Client: The target is the HicB-like antitoxin of toxin-antitoxin system domain-containing protein: MNSMDYEVLLYKDEKGVFIAECVDLPGCISDGKTKQEAITNIREAILAYLESIKKETNELHSKAEIIKITI

The starting nanobody, numbered sequentially, is: EVQLVESGGGLVQPGGSLRLSCAASGVTVSRYTVGWFRQAPGKGREFVATHVDTDYGGRTNYADSVKGRFTISRDNAGNSVYLQMNSLRAEDTAVYYCLFSNLVRRPGKGYEFYWGQGTQVTVSS

Structure prediction before any mutation:
Amino acid sequence: MNSMDYEVLLYKDEKGVFIAECVDLPGCISDGKTKQEAITNIREAILAYLESIKKETNELHSKAEIIKITI
Amino acid sequence: EVQLVESGGGLVQPGGSLRLSCAASGVTVSRYTVGWFRQAPGKGREFVATHVDTDYGGRTNYADSVKGRFTISRDNAGNSVYLQMNSLRAEDTAVYYCLFSNLVRRPGKGYEFYWGQGTQVTVSS
């Protein structure tokens, strides 16, 4: 079974909103009105973040031609 | 229509400096977490720096390999993001891409990831 563990920092802001920040993916932050909502939201944000990066990586490779050069 | 246009790349010697710019249109910089990523030939796109949405404290984060040498900044009035790169090394050679993302403001449905077309940075003597 493939699983990935991500560290999430969970805290409340001054307005009482729960903030979830993924330590392993800088800039990946979500919030929620409840702790559980923030956890659900950051899980979805992590998946979207990783998929976006994977998609961009694959686009570069599909535009490139790999050739071998012998000296 | 959202457009991100990077500029400022080029050929530079080791130890030199470059300043990358990312000019945005169709989106407002202040409403997004912004960042810089890079991709060297044969490698995946990797994190360089982010500047979190200003409504969430506006923190900056850097990859360990660039910390102390690179500085991300945003100019909300000019709707732009910058990456100041100092003490450049051969390992910094890559295509650099800017990223705008609304992860904080649109959790679940409607995540937006806007990537620029890239600007080449080559560090070589």
């Amino acid at each position: 079974m493939n699983s990935m563990d991500y560290e999430v920092l969970l805290y409340k802001d001054e307005k009482g909103v729960f903030i979830a920040e993924c330590v392993d993916l800088p800039g990946c932050i979500s919030d929620g009105k409840t702790k559980q909502e923030a956890i659900t939201n950051i899980r979805e944000a992590i998946l979207a973040y990783l998929e976006s990066i994977k998609k961009e990586t694959n686009e570069l490779h599909s535009k490139a031609e790999i050739i071998k050069i012998t000296i | 229509e959202v457009q991100l246009v990077e500029s400022g790349g080029g050929l530079v010697q080791p130890g030199g400096s470059l300043r990358l710019s990312c000019a945005a249109s169709g989106v407002t910089v202040s409403r997004y977490t912004v960042g810089w990523f890079r991709q060297a030939p044969g490698k995946g796109r990797e994190f360089v720096a982010t500047h979190v949405d200003t409504d969430y404290g506006g923190r900056t984060n850097y990859a360990d390999s660039v910390k102390g040498r690179f500085t991300i900044s945003r100019d909300n009035a000019g709707n732009s993001v910058y990456l100041q790169m100092n003490s450049l090394r051969a390992e910094d050679t890559a295509v650099y891409y800017c990223l705008f993302s609304n992860l904080v403001r649109r959790p679940g449905k409607g995540y937006e990831f806007y990537w620029g077309q890239g600007t080449q940075v080559t560090v070589s003597s």

Consultant: The structures and binding effects, however plausible, are all computed rather than measured.

Client: What does F113T do in the binder's CDR3?

Consultant: Predicted binding is weaker. Neither Phe113 nor the small, polar Thr gives a reliably placed complex, so no contacts explain the difference. The starting design remains the template.

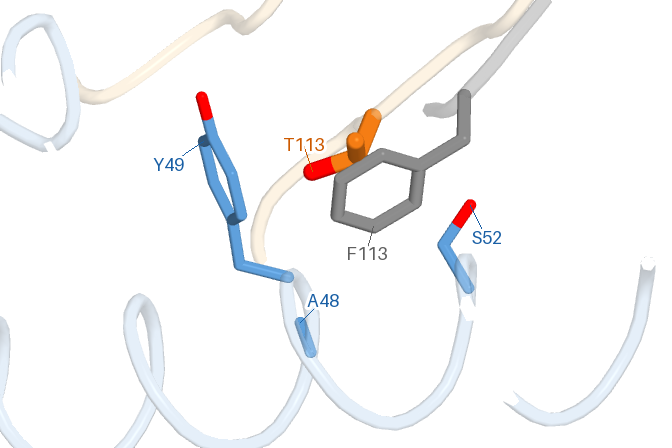
F113T near the target's Ala48, Tyr49 and Ser52, with the old side chain gray, the new one orange and target residues blue. These views use one predicted model apiece and draw its polar contacts as dashes; the text goes by what most predictions agree on, which may be fewer bonds.

Client: And T50H/Y111R, in CDR2 and CDR3?

Consultant: The pair is computed to be unfavorable and is dropped. The binding mode stays uncertain, and I cannot separate the two effects.

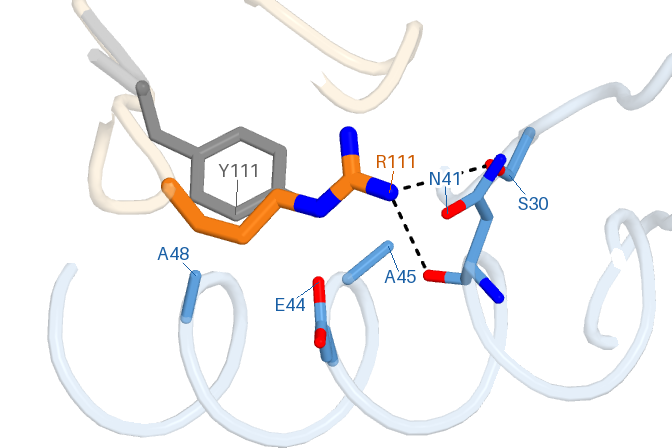
Y111R near the target's Asn41, Glu44, Ala45 and Ala48.

Client: What about F113L?

Consultant: Predicted affinity increases, making this the template. A defined complex emerges, with Leu113 against Ala48, Tyr49 and Ser52 on a target helix. Leucine may fit this surface better than a rigid ring while burying more than threonine can.

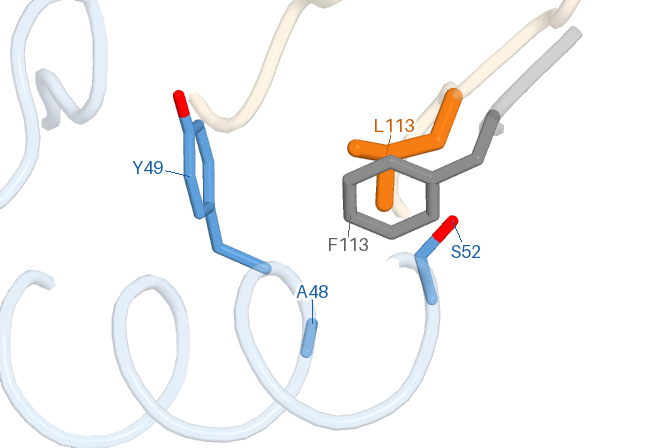
F113L beside the target's Ala48, Tyr49 and Ser52.

Client: How does T33N/Y56F fare, in CDR1 and CDR2?

Consultant: It is a poorer predicted binder. In the template, Thr33 rests on the target's Gly27, while Tyr56 lies against its Ile19 and Ile29 and hydrogen-bonds to Asp31. Phenylalanine cannot make that bond, but the whole placement becomes uncertain and either mutation could be responsible.

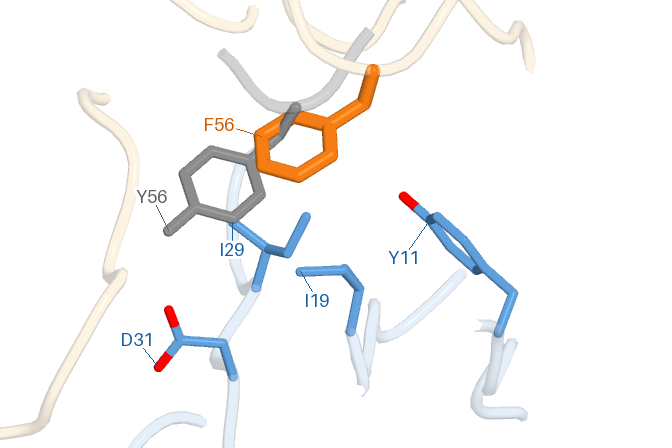
Y56F near the target's Tyr11, Ile19, Ile29 and Asp31.

Client: And D55R/S101F, in CDR2 and CDR3?

Consultant: That is predicted to bind worse, so the template stays. Asp55 has no lasting target contact and Ser101 only grazes the target's Gly27. With both enlarged, there is no dependable complex to interpret.

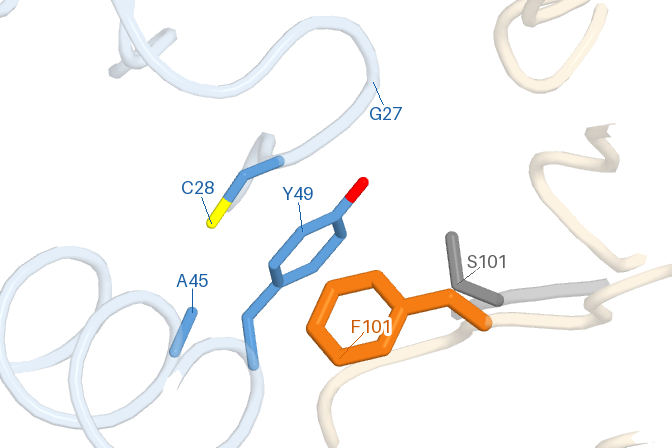
S101F near the target's Gly27, Cys28, Ala45 and Tyr49.

Client: What happens with Y56F/S101F/Y111F?

Consultant: Predicted binding is stronger, and all three carry forward. Phe101 lies against the target's Gly27 and Tyr49, plausibly filling space that serine leaves open. Phe56 keeps Ile19 and Ile29 without the bond to Asp31. Phe111 gives up tyrosine's hydrogen bond to Glu44, still rests on Glu44 and Ala48, and adds Ala45.

Elsewhere, the binder's Thr33, Thr50 and Leu113 lose packing on Gly27, Pro26 and Ala48, respectively. Nonpolar burial may outweigh these losses, though the credit belongs to the combination.

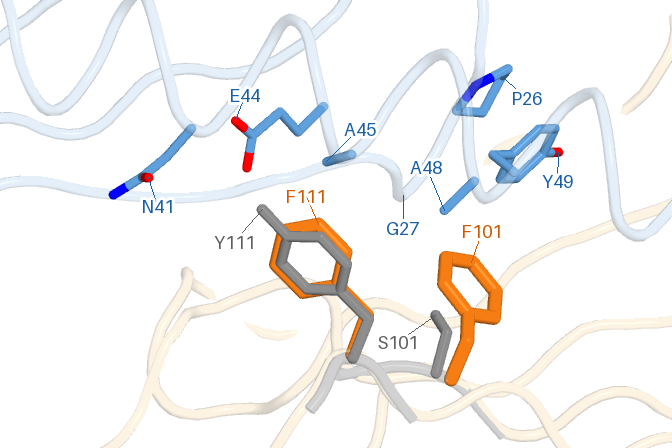
Y111F and S101F near the target's Gly27, Glu44, Ala45, Ala48 and Tyr49.

Client: What does L103A/F111Y do in CDR3?

Consultant: Predicted affinity decreases sharply, and the template is retained. Leu103 sits against the target's Cys28, Ala45 and Tyr49, with a backbone hydrogen bond to Ser30. Alanine probably leaves a hollow there, but the model loses its defined placement, and the hydroxyl restored at 111 may also matter.

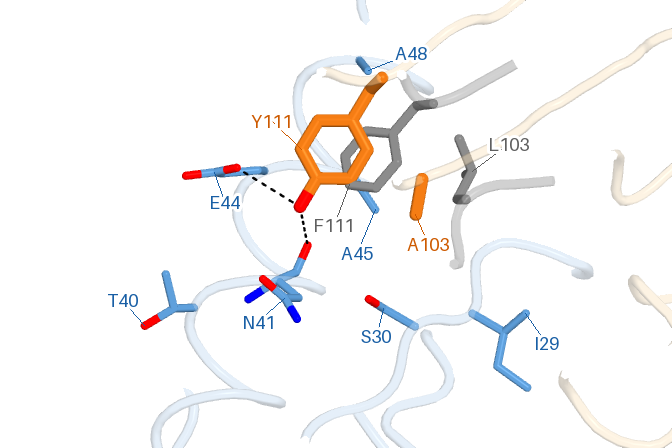
F111Y and L103A near the target's Ser30, Glu44, Ala45 and Ala48.

Client: And V104L/F111Y?

Consultant: This is a much poorer predicted binder, with no trustworthy complex. The template's Val104 only brushes the target's Ile29, Ser30 and Asp31. Both this round and the previous one put a hydroxyl on Phe111, which casts suspicion on it without isolating it.

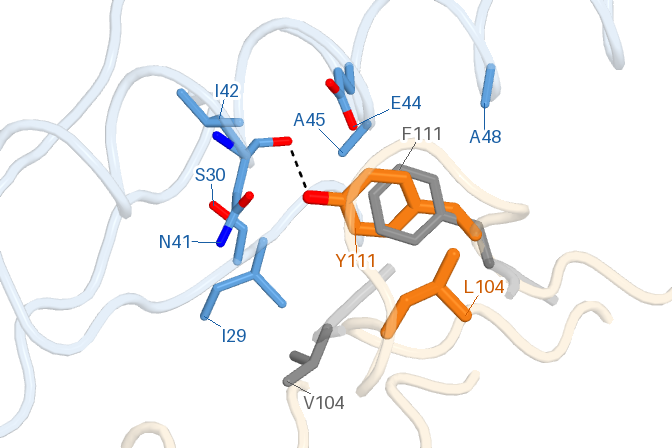
F111Y and V104L near the target's Ile29, Ser30, Glu44 and Ala48.

Client: What about D55R alone?

Consultant: It is computed to be favorable and joins the template. Neither residue holds a steady target contact. The binder's Leu113 gains packing on Ser52, while its Gln39 leaves Leu60 and its Arg106 loses a salt bridge to Asp31. Those shifts explain little; positive charge may simply suit a target with several acidic residues at this site.

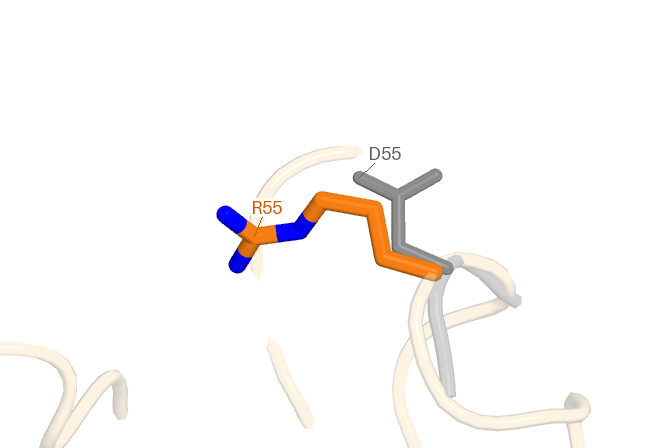
D55R, with no target residue close enough to draw.

Client: How about D53S/G110P, in CDR2 and CDR3?

Consultant: The design is predicted to bind better, and both mutations stay. Neither position consistently touches the target, before or after. The binder's Thr50 regains Pro26, and Leu113 loses packing on Ser52. Removing a negative charge or stiffening CDR3 with proline could help, but the contacts don't settle it.

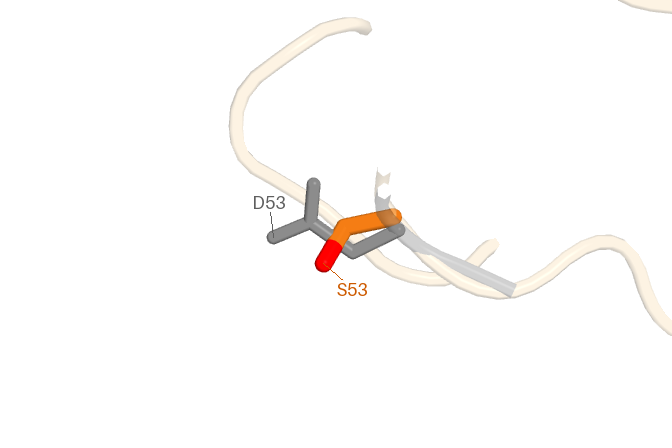
D53S, with no target residue near enough to show.

Client: And T33N/V104M?

Consultant: Predicted affinity increases, giving a new template. Where Thr33 only skims the target's Gly27, Asn33 hydrogen-bonds to its backbone. Met104 reaches further than valine and settles along Ile29, Ser30 and Asp31 of a target strand. The binder's Arg105 gains a backbone hydrogen bond to Asp31, and Arg55 now forms a salt bridge with Asp13 rather than Asp31. Either mutation could contribute. T33N earlier belongs to an unfavorable pair, so context seems to matter.

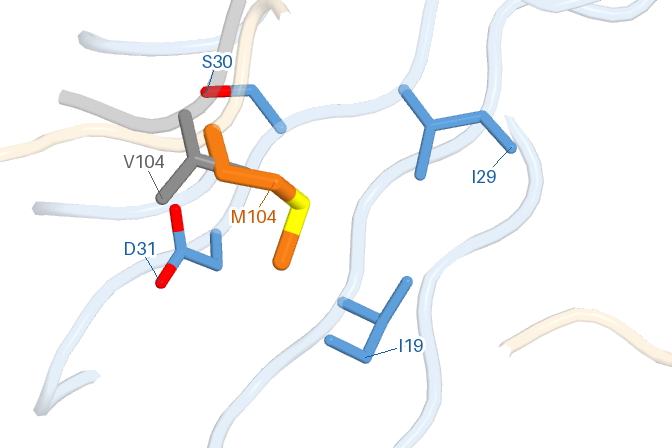
V104M beside the target's Ile19, Ile29, Ser30 and Asp31.

Client: What does M104I do?

Consultant: Predicted binding is about the same, so Met104 stays. Isoleucine keeps the target's Ser30 and Asp31 but loses Ile29. The binder's Arg105 loses its backbone bond to Asp31, while Arg55 gains a salt bridge there and Phe111 picks up Ala48. These exchanges may roughly cancel.

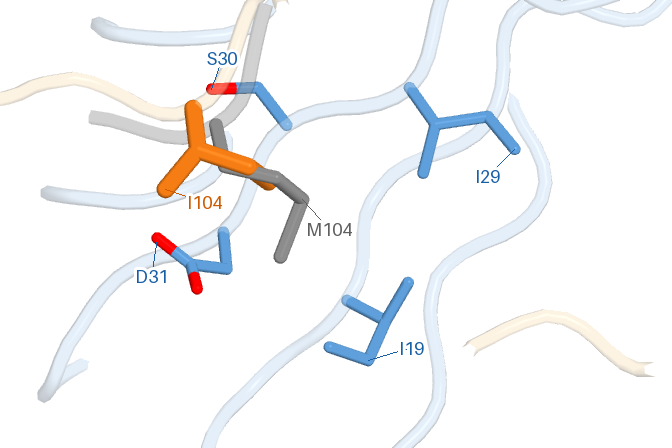
M104I beside the target's Ile19, Ile29, Ser30 and Asp31.

Client: And V52D/F101R, in CDR2 and CDR3?

Consultant: The pair is computed to be strongly unfavorable and is set aside. Val52 lightly touches the target's Gly27 and Ile29, and Phe101 covers Gly27 and Tyr49. Charges are probably costly to bury on this uncharged patch, though the variant has no clear binding mode to confirm that.

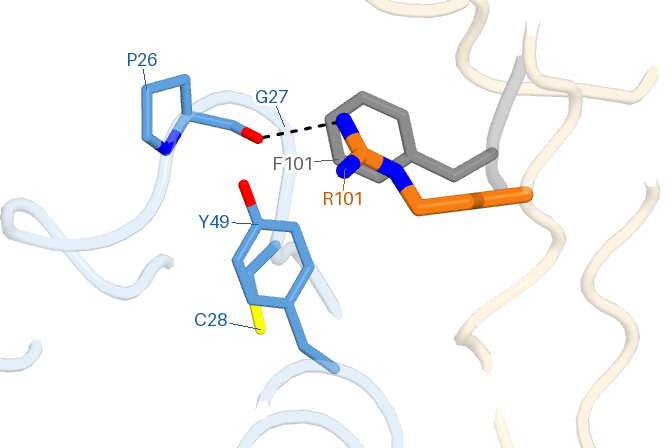
F101R near the target's Pro26, Gly27, Cys28 and Tyr49.

Client: What happens with L113Y?

Consultant: It is predicted to bind far worse, so Leu113 remains. Tyr113 keeps the target's Ala48, Tyr49 and Ser52 and adds a hydrogen bond to the Tyr49 backbone, while the binder's Phe111 gains Ala48. The contacts therefore don't explain the drop. Since leucine also outperforms phenylalanine, I infer that a ring fits awkwardly here.

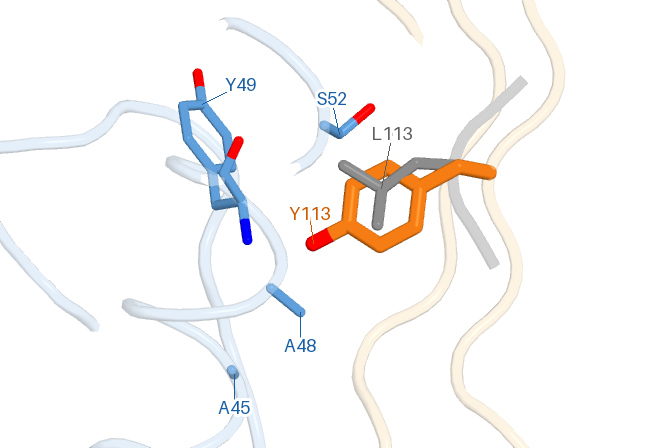
L113Y beside the target's Ala45, Ala48, Tyr49 and Ser52.

Client: How does N33L/V52N fare?

Consultant: Predicted binding is much weaker, and the template holds. Leucine's side chain cannot replace Asn33's hydrogen bond to the target's Gly27, and Asn52 brings a polar group near its Ile29. Either could hurt, but the complex is too uncertain to tell.

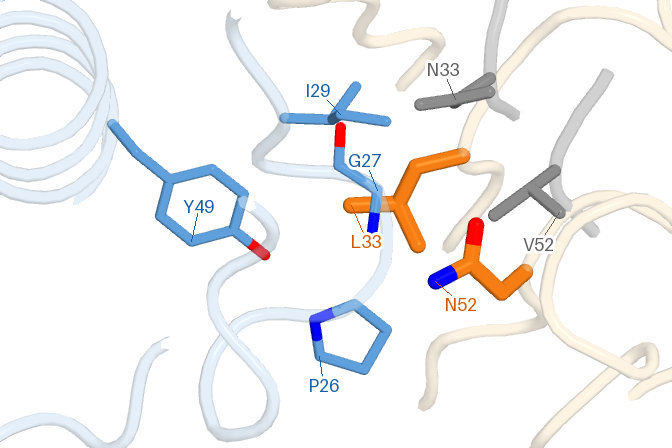
N33L and V52N near the target's Pro26, Gly27, Ile29 and Tyr49.

Client: What about F56Y?

Consultant: Predicted affinity decreases, so Phe56 is kept. Both rings lie on the target's Ile19 and Ile29, but tyrosine does not recover its earlier bond to Asp31. In this template, the hydroxyl may shed water without gaining a partner.

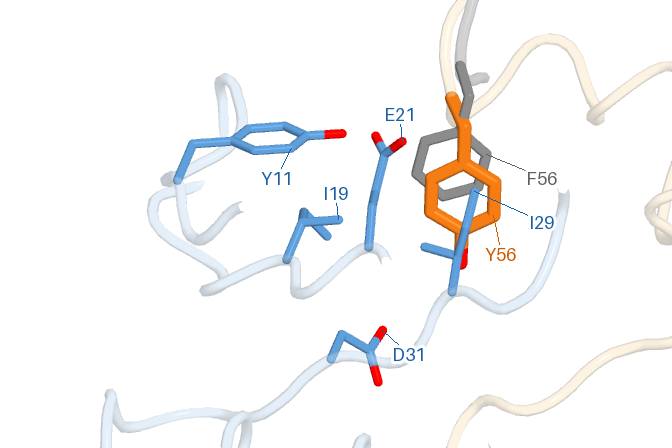
F56Y near the target's Tyr11, Ile19, Ile29 and Asp31.

Client: And R105K/F111H/L113S, all in CDR3?

Consultant: That is a far poorer predicted binder, with no settled placement. In the template, Arg105 bonds through its backbone to the target's Asp31, rests on Asn41 and forms a salt bridge with Glu44. Lysine keeps the charge but has less reach, while histidine and serine make the helix-facing positions 111 and 113 more polar. Their separate costs are unknown.

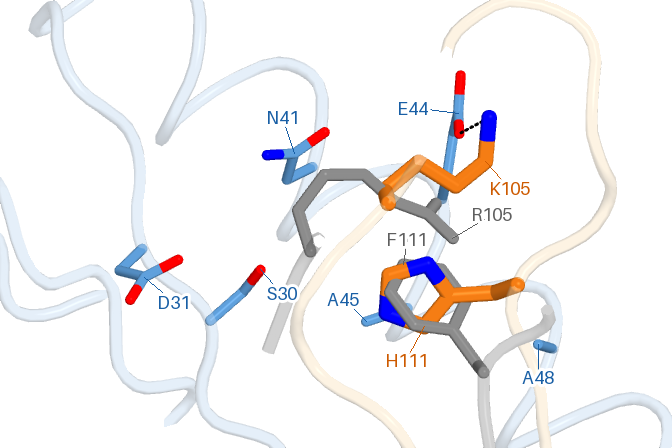
F111H and R105K near the target's Asp31, Asn41, Glu44 and Ala45.

Client: Which design is best overall?

Consultant: The template carrying T33N/D53S/D55R/Y56F/S101F/V104M/G110P/Y111F/F113L is predicted to bind far better than the start, with a confidently modelled interface. Its sequence is: EVQLVESGGGLVQPGGSLRLSCAASGVTVSRYNVGWFRQAPGKGREFVATHVSTRFGGRTNYADSVKGRFTISRDNAGNSVYLQMNSLRAEDTAVYYCLFFNLMRRPGKPFELYWGQGTQVTVSS

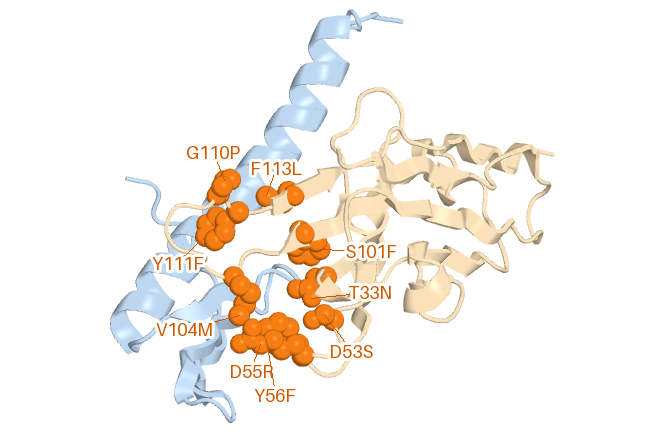
The whole final complex, with the target pale blue, the binder pale orange and side chains that differ from the start as orange spheres.

Client: What does this target want from a binder?

Consultant: The predictions favor a nonpolar CDR3 face: Phe101 on the target's Gly27 and Tyr49, Leu103 between Cys28 and the helix, Phe111 and Leu113 along that helix, and methionine or isoleucine at 104 against the strand. In CDR2, Phe56 covers the target's Ile19 and Ile29.

Around this core, the binder's Asn33 bonds to the Gly27 backbone, and Arg55, Arg59 and Arg105 pair with the target's Asp13, Glu21 and Glu44. The framework contributes too, though no round varies it: Phe37, Arg45 and Trp115 meet the target's helical surface from Tyr49 to Thr57, and Phe47 rests on Pro26.

The predictions disfavor aromatic or small polar residues at 113, and tyrosine at 56 in the improved design. On evidence from combined mutations only, they also argue against shrinking Leu103 or making positions 52, 101 and 111 polar or charged. An extra hydrogen bond alone does not ensure stronger predicted binding.